An antibody Fv against a (2Fe-2S) ferredoxin domain

The binder covers a patch of helix, strand and loop on a (2Fe-2S) ferredoxin domain-containing protein from Eubacteriales. All structures and binding effects here are computed and would need testing at the bench. Residues are numbered sequentially along each chain, and binder residues are marked VH or VL.

Target: MEISVCVGSSCFLRGAPQVLEALQREIASHRLEQKVILKGSFCLNSCTRGVTVVLDQQVFTGVLPEAVPELFLSHVLAKLALQ

Starting design: VH: QVQLVQSGAEVKKPGSSVKVSCKASGGTSKIYLISWVRQAPGQGLEWMGGIVPYFDLANYAQKFQGRVTITADESTSTAYMELSSLRSEDTAVYYCARLAWTPDPDNPGIYVLKEIWGQGTTVTVSS VL: QSALTQPASVSASPGQSITISCTGTSSDVKVGDDASWYQQHPGKAPKLLIFDVNKRVSGVSHRFSGSKSGNTASLTISGLQAEDEADYYCASEISPNDYVFGTGTKVTVL

Computed backbone of the complex, before any changes:
């Protein structure tokens, strides 16, 4: 599974590094380093509040660092459980 | 404490290229953004592009696409901006700036945005 | 010409409040919800004051505040002081990979 976070100037100022760090913590806490690849990108369409994240080709806009645990549960852990 | 030191002033002929360096000292953040901004004499600020060295990802303003190359060497903590096919309107002060979200030492678990600018590099293009 | 327009100059007396506008040039060129504000004193590098419309950089005076309504972002400086005399620039990503500074505003303290 590939996760990509927008690191363009706008997303960086909105806290893209903290979103990346939160995702890294979730990957580590669930021991998924061999199943999940985390990347940066310049993807991306105009922003809303928060950061744009792509989870296995599905686009999420307005992602805040504090929303990452719930997003990871619902769209990463749930998807890997179906494999 | 992070400091950015840029390379010295340059005088260039039209049609040539310039490569400006921006060396960081003291930074500990893994993920940071280096932006390049120029300012012609008596004019406003103009964003040229930036790089996130951790991902080796560079982004360019459309105006400069094809003429600008931004790179970084993490082993020397140095970013570079190269502008080719120089013209007289490229005469400006060229700045690098570093943005990083760093842990607040007084409030664990809280991050603050830190921004540091280089001193600027004057590039003069004359025939 | 920049896609983000600011007034060329604004002046006021010490202690007064001023507001600097930053407007997209058309209905198709808009200031984003990522609007930032920079201060630049003569001969010095710019300094980031406000990001993400209304968030102050750590250490920036609470006299500086930001807002946005429609296609206009605004910087308000309350309790104007002599050291606030500088050039001010907004910035925003107006389209993907198109990060732009505004035209700039010279603030004069009378």
């Amino acid at each position: 599974m590939e996760i990509s976070v927008c690191v363009g100037s706008s997303c960086f100022l909105r806290g893209a590094p903290q979103v990346l760090e939160a995702l890294q913590r979730e990957i580590a806490s669930h021991r998924l380093e061999q199943k999940v690849i985390l990347k940066g990108s310049f993807c991306l369409n105009s922003c809303t509040r928060g950061v744009t994240v792509v989870l296995d080709q599905q686009v999420f806009t307005g992602v805040l660092p504090e929303a990452v645990p719930e997003l990871f549960l619902s769209h990463v852990l749930a998807k890997l459980a179906l494999q | 404490q992070v400091q950015l030191v840029q390379s010295g002033a340059e005088v260039k002929k039209p049609g040539s290229s310039v490569k400006v360096s921006c060396k960081a000292s003291g930074g500990t953040s893994k993920i940071y953004l280096i932006s390049w901004v120029r300012q012609a004499p008596g004019q406003g600020l103009e964003w040229m592009g930036g790089i996130v060295p951790y991902f080796d990802l560079a982004n360019y303003a459309q105006k400069f696409q094809g003429r600008v190359t931004i790179t970084a060497d993490e082993s020397t903590s140095t970013a570079y901006m190269e502008l080719s096919s120089l013209r007289s309107e490229d005469t400006a002060v060229y700045y690098c700036a570093r943005l990083a979200w760093t842990p607040d030492p007084d409030n664990p678990g809280i991050y603050v945005l830190k921004e540091i600018w280089g001193q600027g590099t004057t590039v003069t293009v004359s025939s | 010409q920049s896609a983000l327009t600011q007034p060329a100059s604004v002046s006021a007396s010490p202690g007064q409040s001023i507001t600097i506008s930053c407007t997209g040039t058309s209905s198709d060129v808009k200031v984003g919800d990522d609007a930032s504000w920079y201060q630049q004193h003569p001969g010095k590098a710019p300094k980031l004051l406000i990001f993400d419309v209304n968030k102050r950089v750590s250490g920036v005076s609470h006299r500086f505040s930001g807002s946005k309504s429609g296609n206009t972002a605004s910087l308000t400086i309350s309790g104007l002081q002599a050291e606030d005399e500088a050039d001010y620039y907004c910035a925003s990503e107006i389209s993907p990979n198109d990060y732009v500074f505004g035209t700039g505003t010279k603030v004069t303290v009378l």

At the outset, VH Ile31, Leu33, Val52, Leu99 and Trp101 gather around target Phe12. VL Asp34 hydrogen-bonds to target Ser10, and VL Asp52 forms a salt bridge with target Arg14.

The first step, VH W101M in CDR-H3, keeps predicted affinity at baseline. Methionine still rests against target Pro17 and Gln18, but gives up tryptophan's contacts with Phe12 and Gly15, including a hydrogen bond to the Phe12 backbone. Contacts shift elsewhere too: VH Tyr54 reaches target Gln24 and VH Leu113 meets Leu13, while VH Tyr111 and VL Tyr99 let go. Gains and losses may cancel. Tryptophan stays.

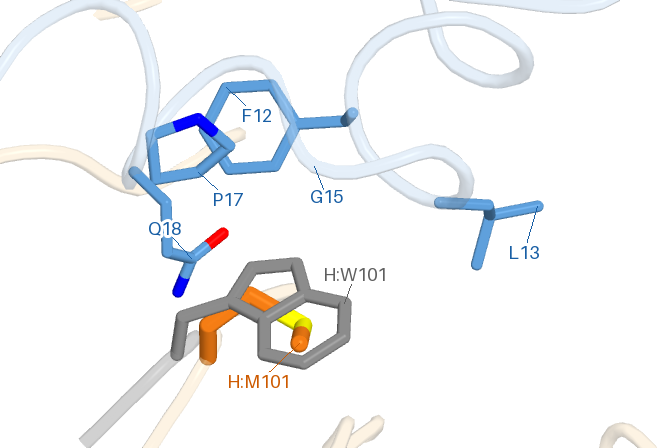
VH W101M beside target Phe12, Leu13, Gly15, Pro17 and Gln18, with the old side chain gray, the new one orange and the target blue. In every panel, a dashed line is a polar contact in that particular model; some don't hold up in repeat predictions, and the text doesn't count them.

According to the model, VH L57F in CDR-H2 decreases binding. Both side chains lie against target Ser41 and Phe42, so the larger ring finds no new partner, and VL Pro96 loses its contact with target Leu44. The extra bulk may disturb the fit. Leucine stays.

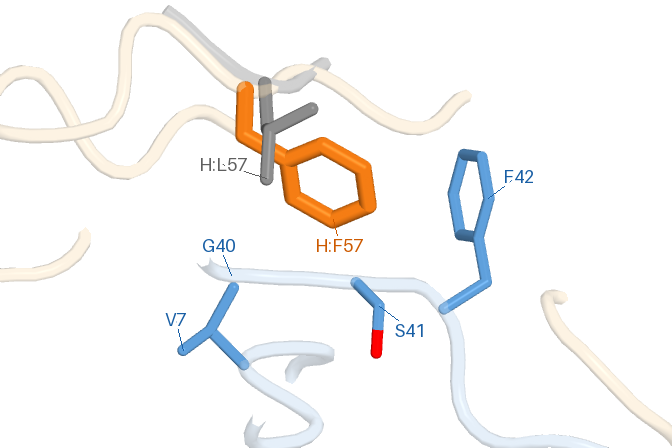
VH L57F with target Val7, Gly40, Ser41 and Phe42.

VH N59E, also in CDR-H2, is predicted to be neutral. Glutamate preserves the contact with target Phe42 and adds hydrogen bonds to the side chain and backbone of Ser9. Those bonds may only repay the cost of drawing a carboxylate out of water. The replacement is set aside.

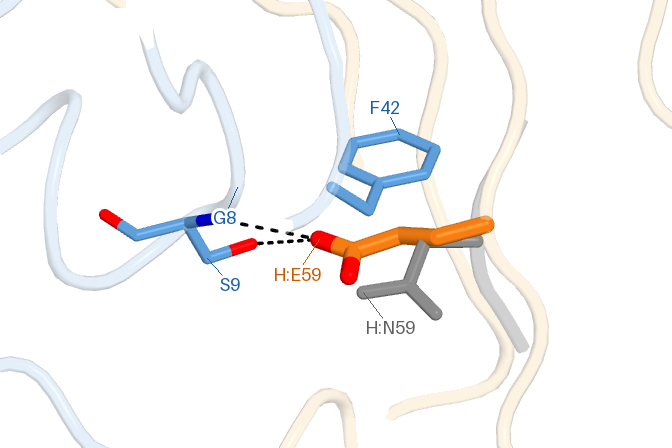
VH N59E with target Gly8, Ser9 and Phe42.

The VH Y111D variant, in CDR-H3, is a keeper, with better predicted binding. Tyrosine leans on target Gln18 and hydrogen-bonds to Glu21. Aspartate loses both interactions and puts a negative charge near that glutamate. Elsewhere, VH Tyr54 gains a hydrogen bond to target Gln24, and VL Pro96 leaves Leu44. The local contacts do not explain the improvement, though a smaller residue might let the loop settle differently. This variant becomes the current lead.

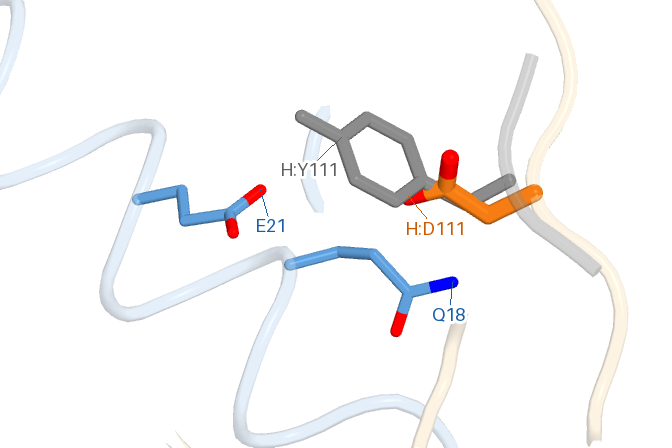
VH Y111D with target Gln18 and Glu21.

Against the current lead, VH A100F in CDR-H3 is predicted to give a better binder. Alanine and phenylalanine both merely graze target Phe12, but VL Pro96 regains its contact with Leu44. With no new packing from the ring against the target, any benefit is probably indirect. VH Phe100 is carried forward.

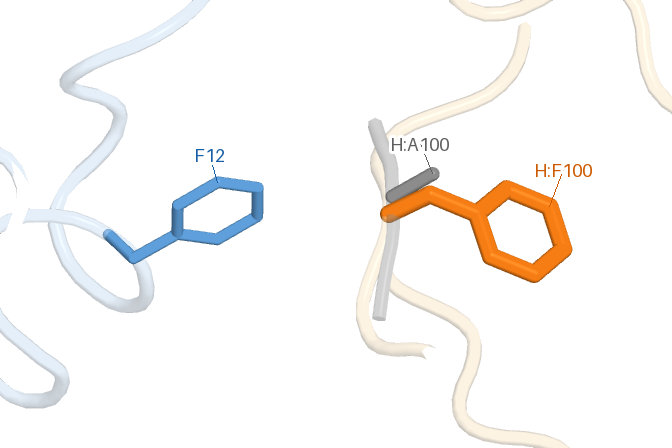
VH A100F with target Phe12.

VL P96S in CDR-L3 leaves computed affinity at baseline. Proline sits against target Leu44 and Asn45, whereas serine has no lasting contact. This packing appears dispensable, which makes it a weak explanation for the previous gain. Proline stays.

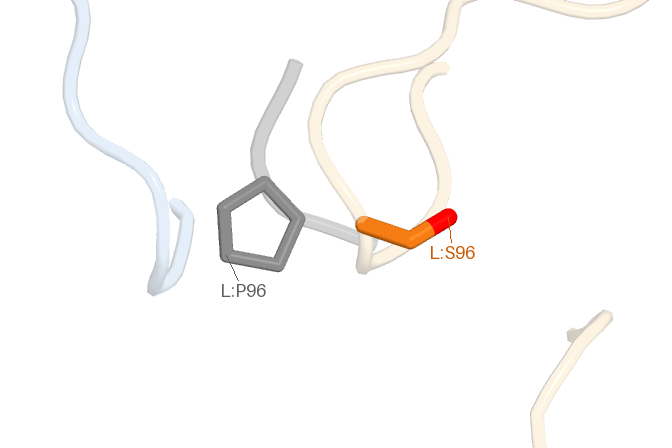
VL P96S, with the old binder laid onto the new pose and no target residue near enough to draw.

In the model, VH Y54L in CDR-H2 leaves binding essentially unaffected. Leucine cannot make tyrosine's hydrogen bond to target Gln24 and only brushes that residue. The bond therefore seems to be worth little, and is unlikely to account for the gain from VH Y111D. Tyrosine stays.

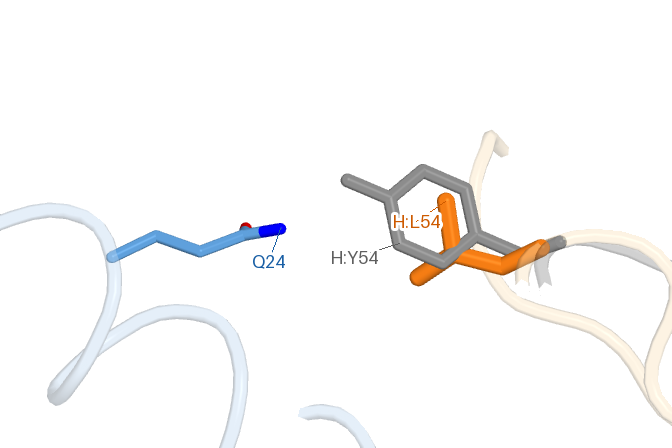
VH Y54L with target Gln24.

Applied to this binder, VH L113P in CDR-H3 is predicted to be beneficial. Leucine hardly reaches target Leu13, while proline packs against it. VH Ile31 also recovers contact with target Phe12, and VH Asp111 is no longer close to Glu21, although VL Glu93 loses a hydrogen bond to Ser10. Proline restricts the backbone and may hold the loop in a shape that suits this hydrophobic patch. It joins the current lead.

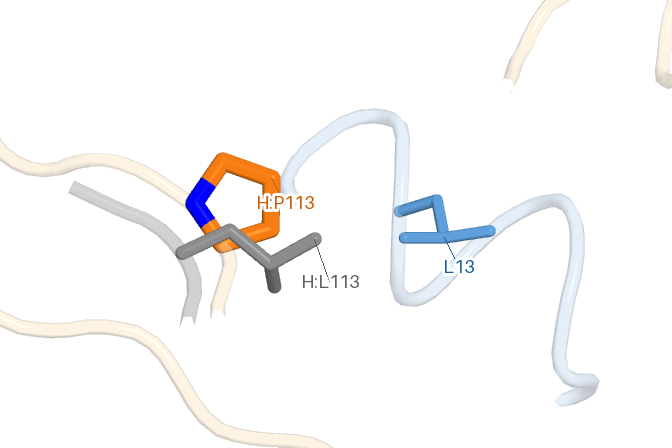
VH L113P with target Leu13.

The VH D111T variant brings no predicted gain or loss. Aspartate by now makes only glancing contact with target Gln18, and threonine forms a hydrogen bond to it. Since the two small residues perform alike, the earlier gain may owe more to removing tyrosine than to adding charge. Aspartate stays.

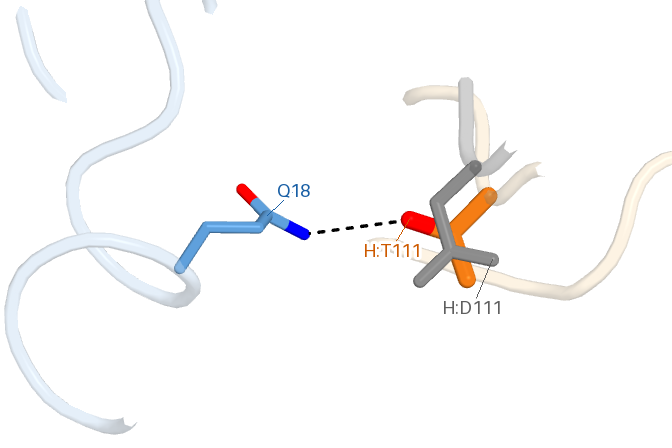
VH D111T with target Gln18.

VL P96E is expected to leave the binder about as strong as the current lead. Proline's contact with target Leu44 gives way to glutamate packing on Cys43, and VL Glu93 regains its hydrogen bond to Ser10. With proline, serine and glutamate all tolerated, this position looks permissive. The replacement is not kept.

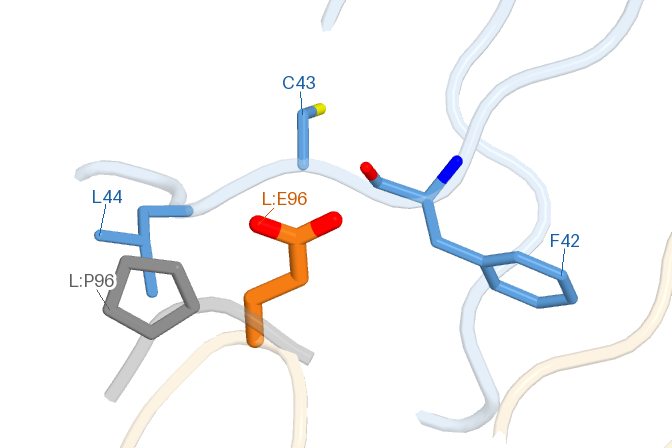
VL P96E with target Phe42, Cys43 and Leu44.

Next door, VL S95K keeps predicted affinity level with the current lead. Serine only skims target Leu44, and lysine finds no stable partner, so little is lost or added. Serine stays.

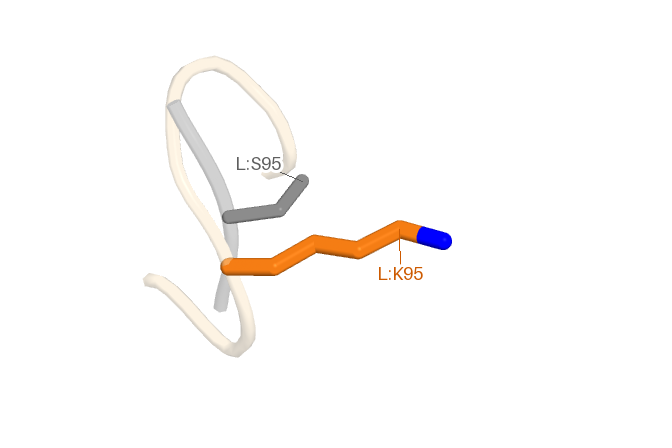
VL S95K, with no target residue near enough to draw.

According to the model, VH F55K in CDR-H2 sharply decreases binding. The phenyl ring lies across target Leu20, Lys39 and Gly40, where helix meets strand. Lysine abandons all of this for a hydrogen bond to the backbone of Leu38. The likely cost is lost nonpolar burial, perhaps compounded by a positive charge near target Lys39. Phenylalanine stays.

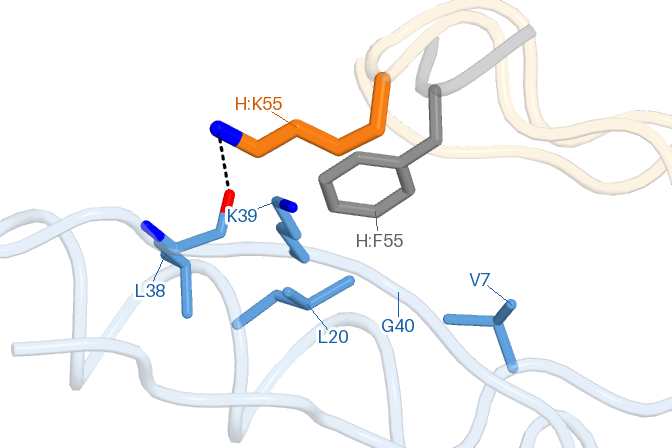
VH F55K with target Val7, Leu20, Leu38, Lys39 and Gly40.

VH F100Y is predicted to be neutral for binding. Either ring has only marginal contact with target Phe12, and the added hydroxyl finds no partner on the target. The current lead is unchanged.

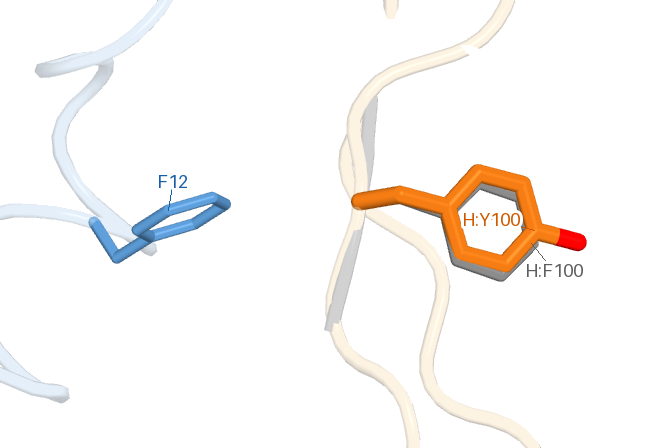
VH F100Y with target Phe12.

The VL E93Q variant, in CDR-L3, shows no gain or loss in modelled binding. Glutamate sits loosely by target Ser10, Cys43 and Ser46, while glutamine packs on Leu44. Neither the charge nor the new contact seems to matter much. Glutamate stays.

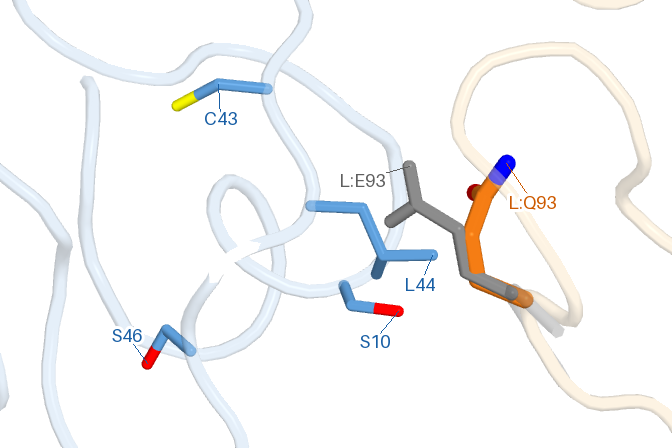
VL E93Q with target Ser10, Cys43, Leu44 and Ser46.

Against the current lead, the reversion VH F100A is predicted to leave binding about the same. Contact with target Phe12 remains slight, and VH Asp111 again approaches Glu21. The earlier advantage of phenylalanine does not reappear, possibly because VH Pro113 now shapes the loop. Phenylalanine is retained, but its contribution is uncertain.

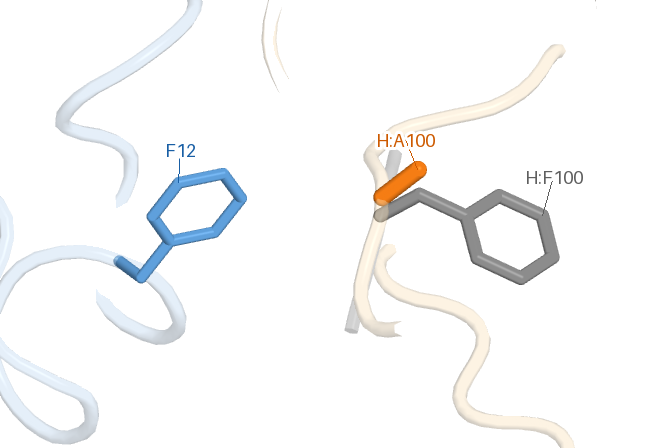
VH F100A with target Phe12.

The best design overall is VH A100F/Y111D/L113P, with VL unchanged. It has a confidently modelled interface and is predicted to bind far better than the starting design.

Final design: VH: QVQLVQSGAEVKKPGSSVKVSCKASGGTSKIYLISWVRQAPGQGLEWMGGIVPYFDLANYAQKFQGRVTITADESTSTAYMELSSLRSEDTAVYYCARLFWTPDPDNPGIDVPKEIWGQGTTVTVSS VL: QSALTQPASVSASPGQSITISCTGTSSDVKVGDDASWYQQHPGKAPKLLIFDVNKRVSGVSHRFSGSKSGNTASLTISGLQAEDEADYYCASEISPNDYVFGTGTKVTVL

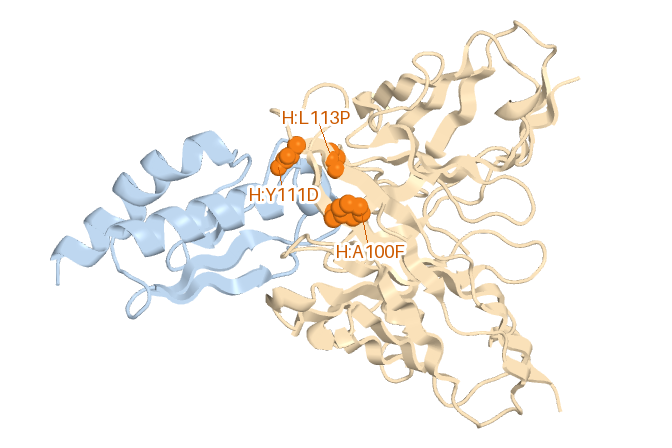
The final complex, with the target pale blue, the binder pale orange and the side chains that differ from the start as orange spheres.

For this target, the predictions favor nonpolar cover over Phe12, Leu13, Pro17 and Leu20, supplied by VH Ile31, Leu33, Phe55, Leu99, Trp101 and Pro113. VH 55 is best left as a hydrophobic ring, VH 57 prefers leucine to phenylalanine, and VH 101 tolerates methionine. In CDR-H3, the model favors proline at VH 113 and a small polar residue at VH 111, with less certain support for an aromatic at VH 100. The VL Asp34 hydrogen bond to target Ser10 and the VL Asp52 salt bridge to Arg14 persist, although neither is tested by replacement. VH 54 and 59 and VL 93, 95 and 96 accept the alternatives tried. The predictions argue against lysine at VH 55, extra bulk at VH 57, and counting on an added hydrogen bond alone to strengthen binding.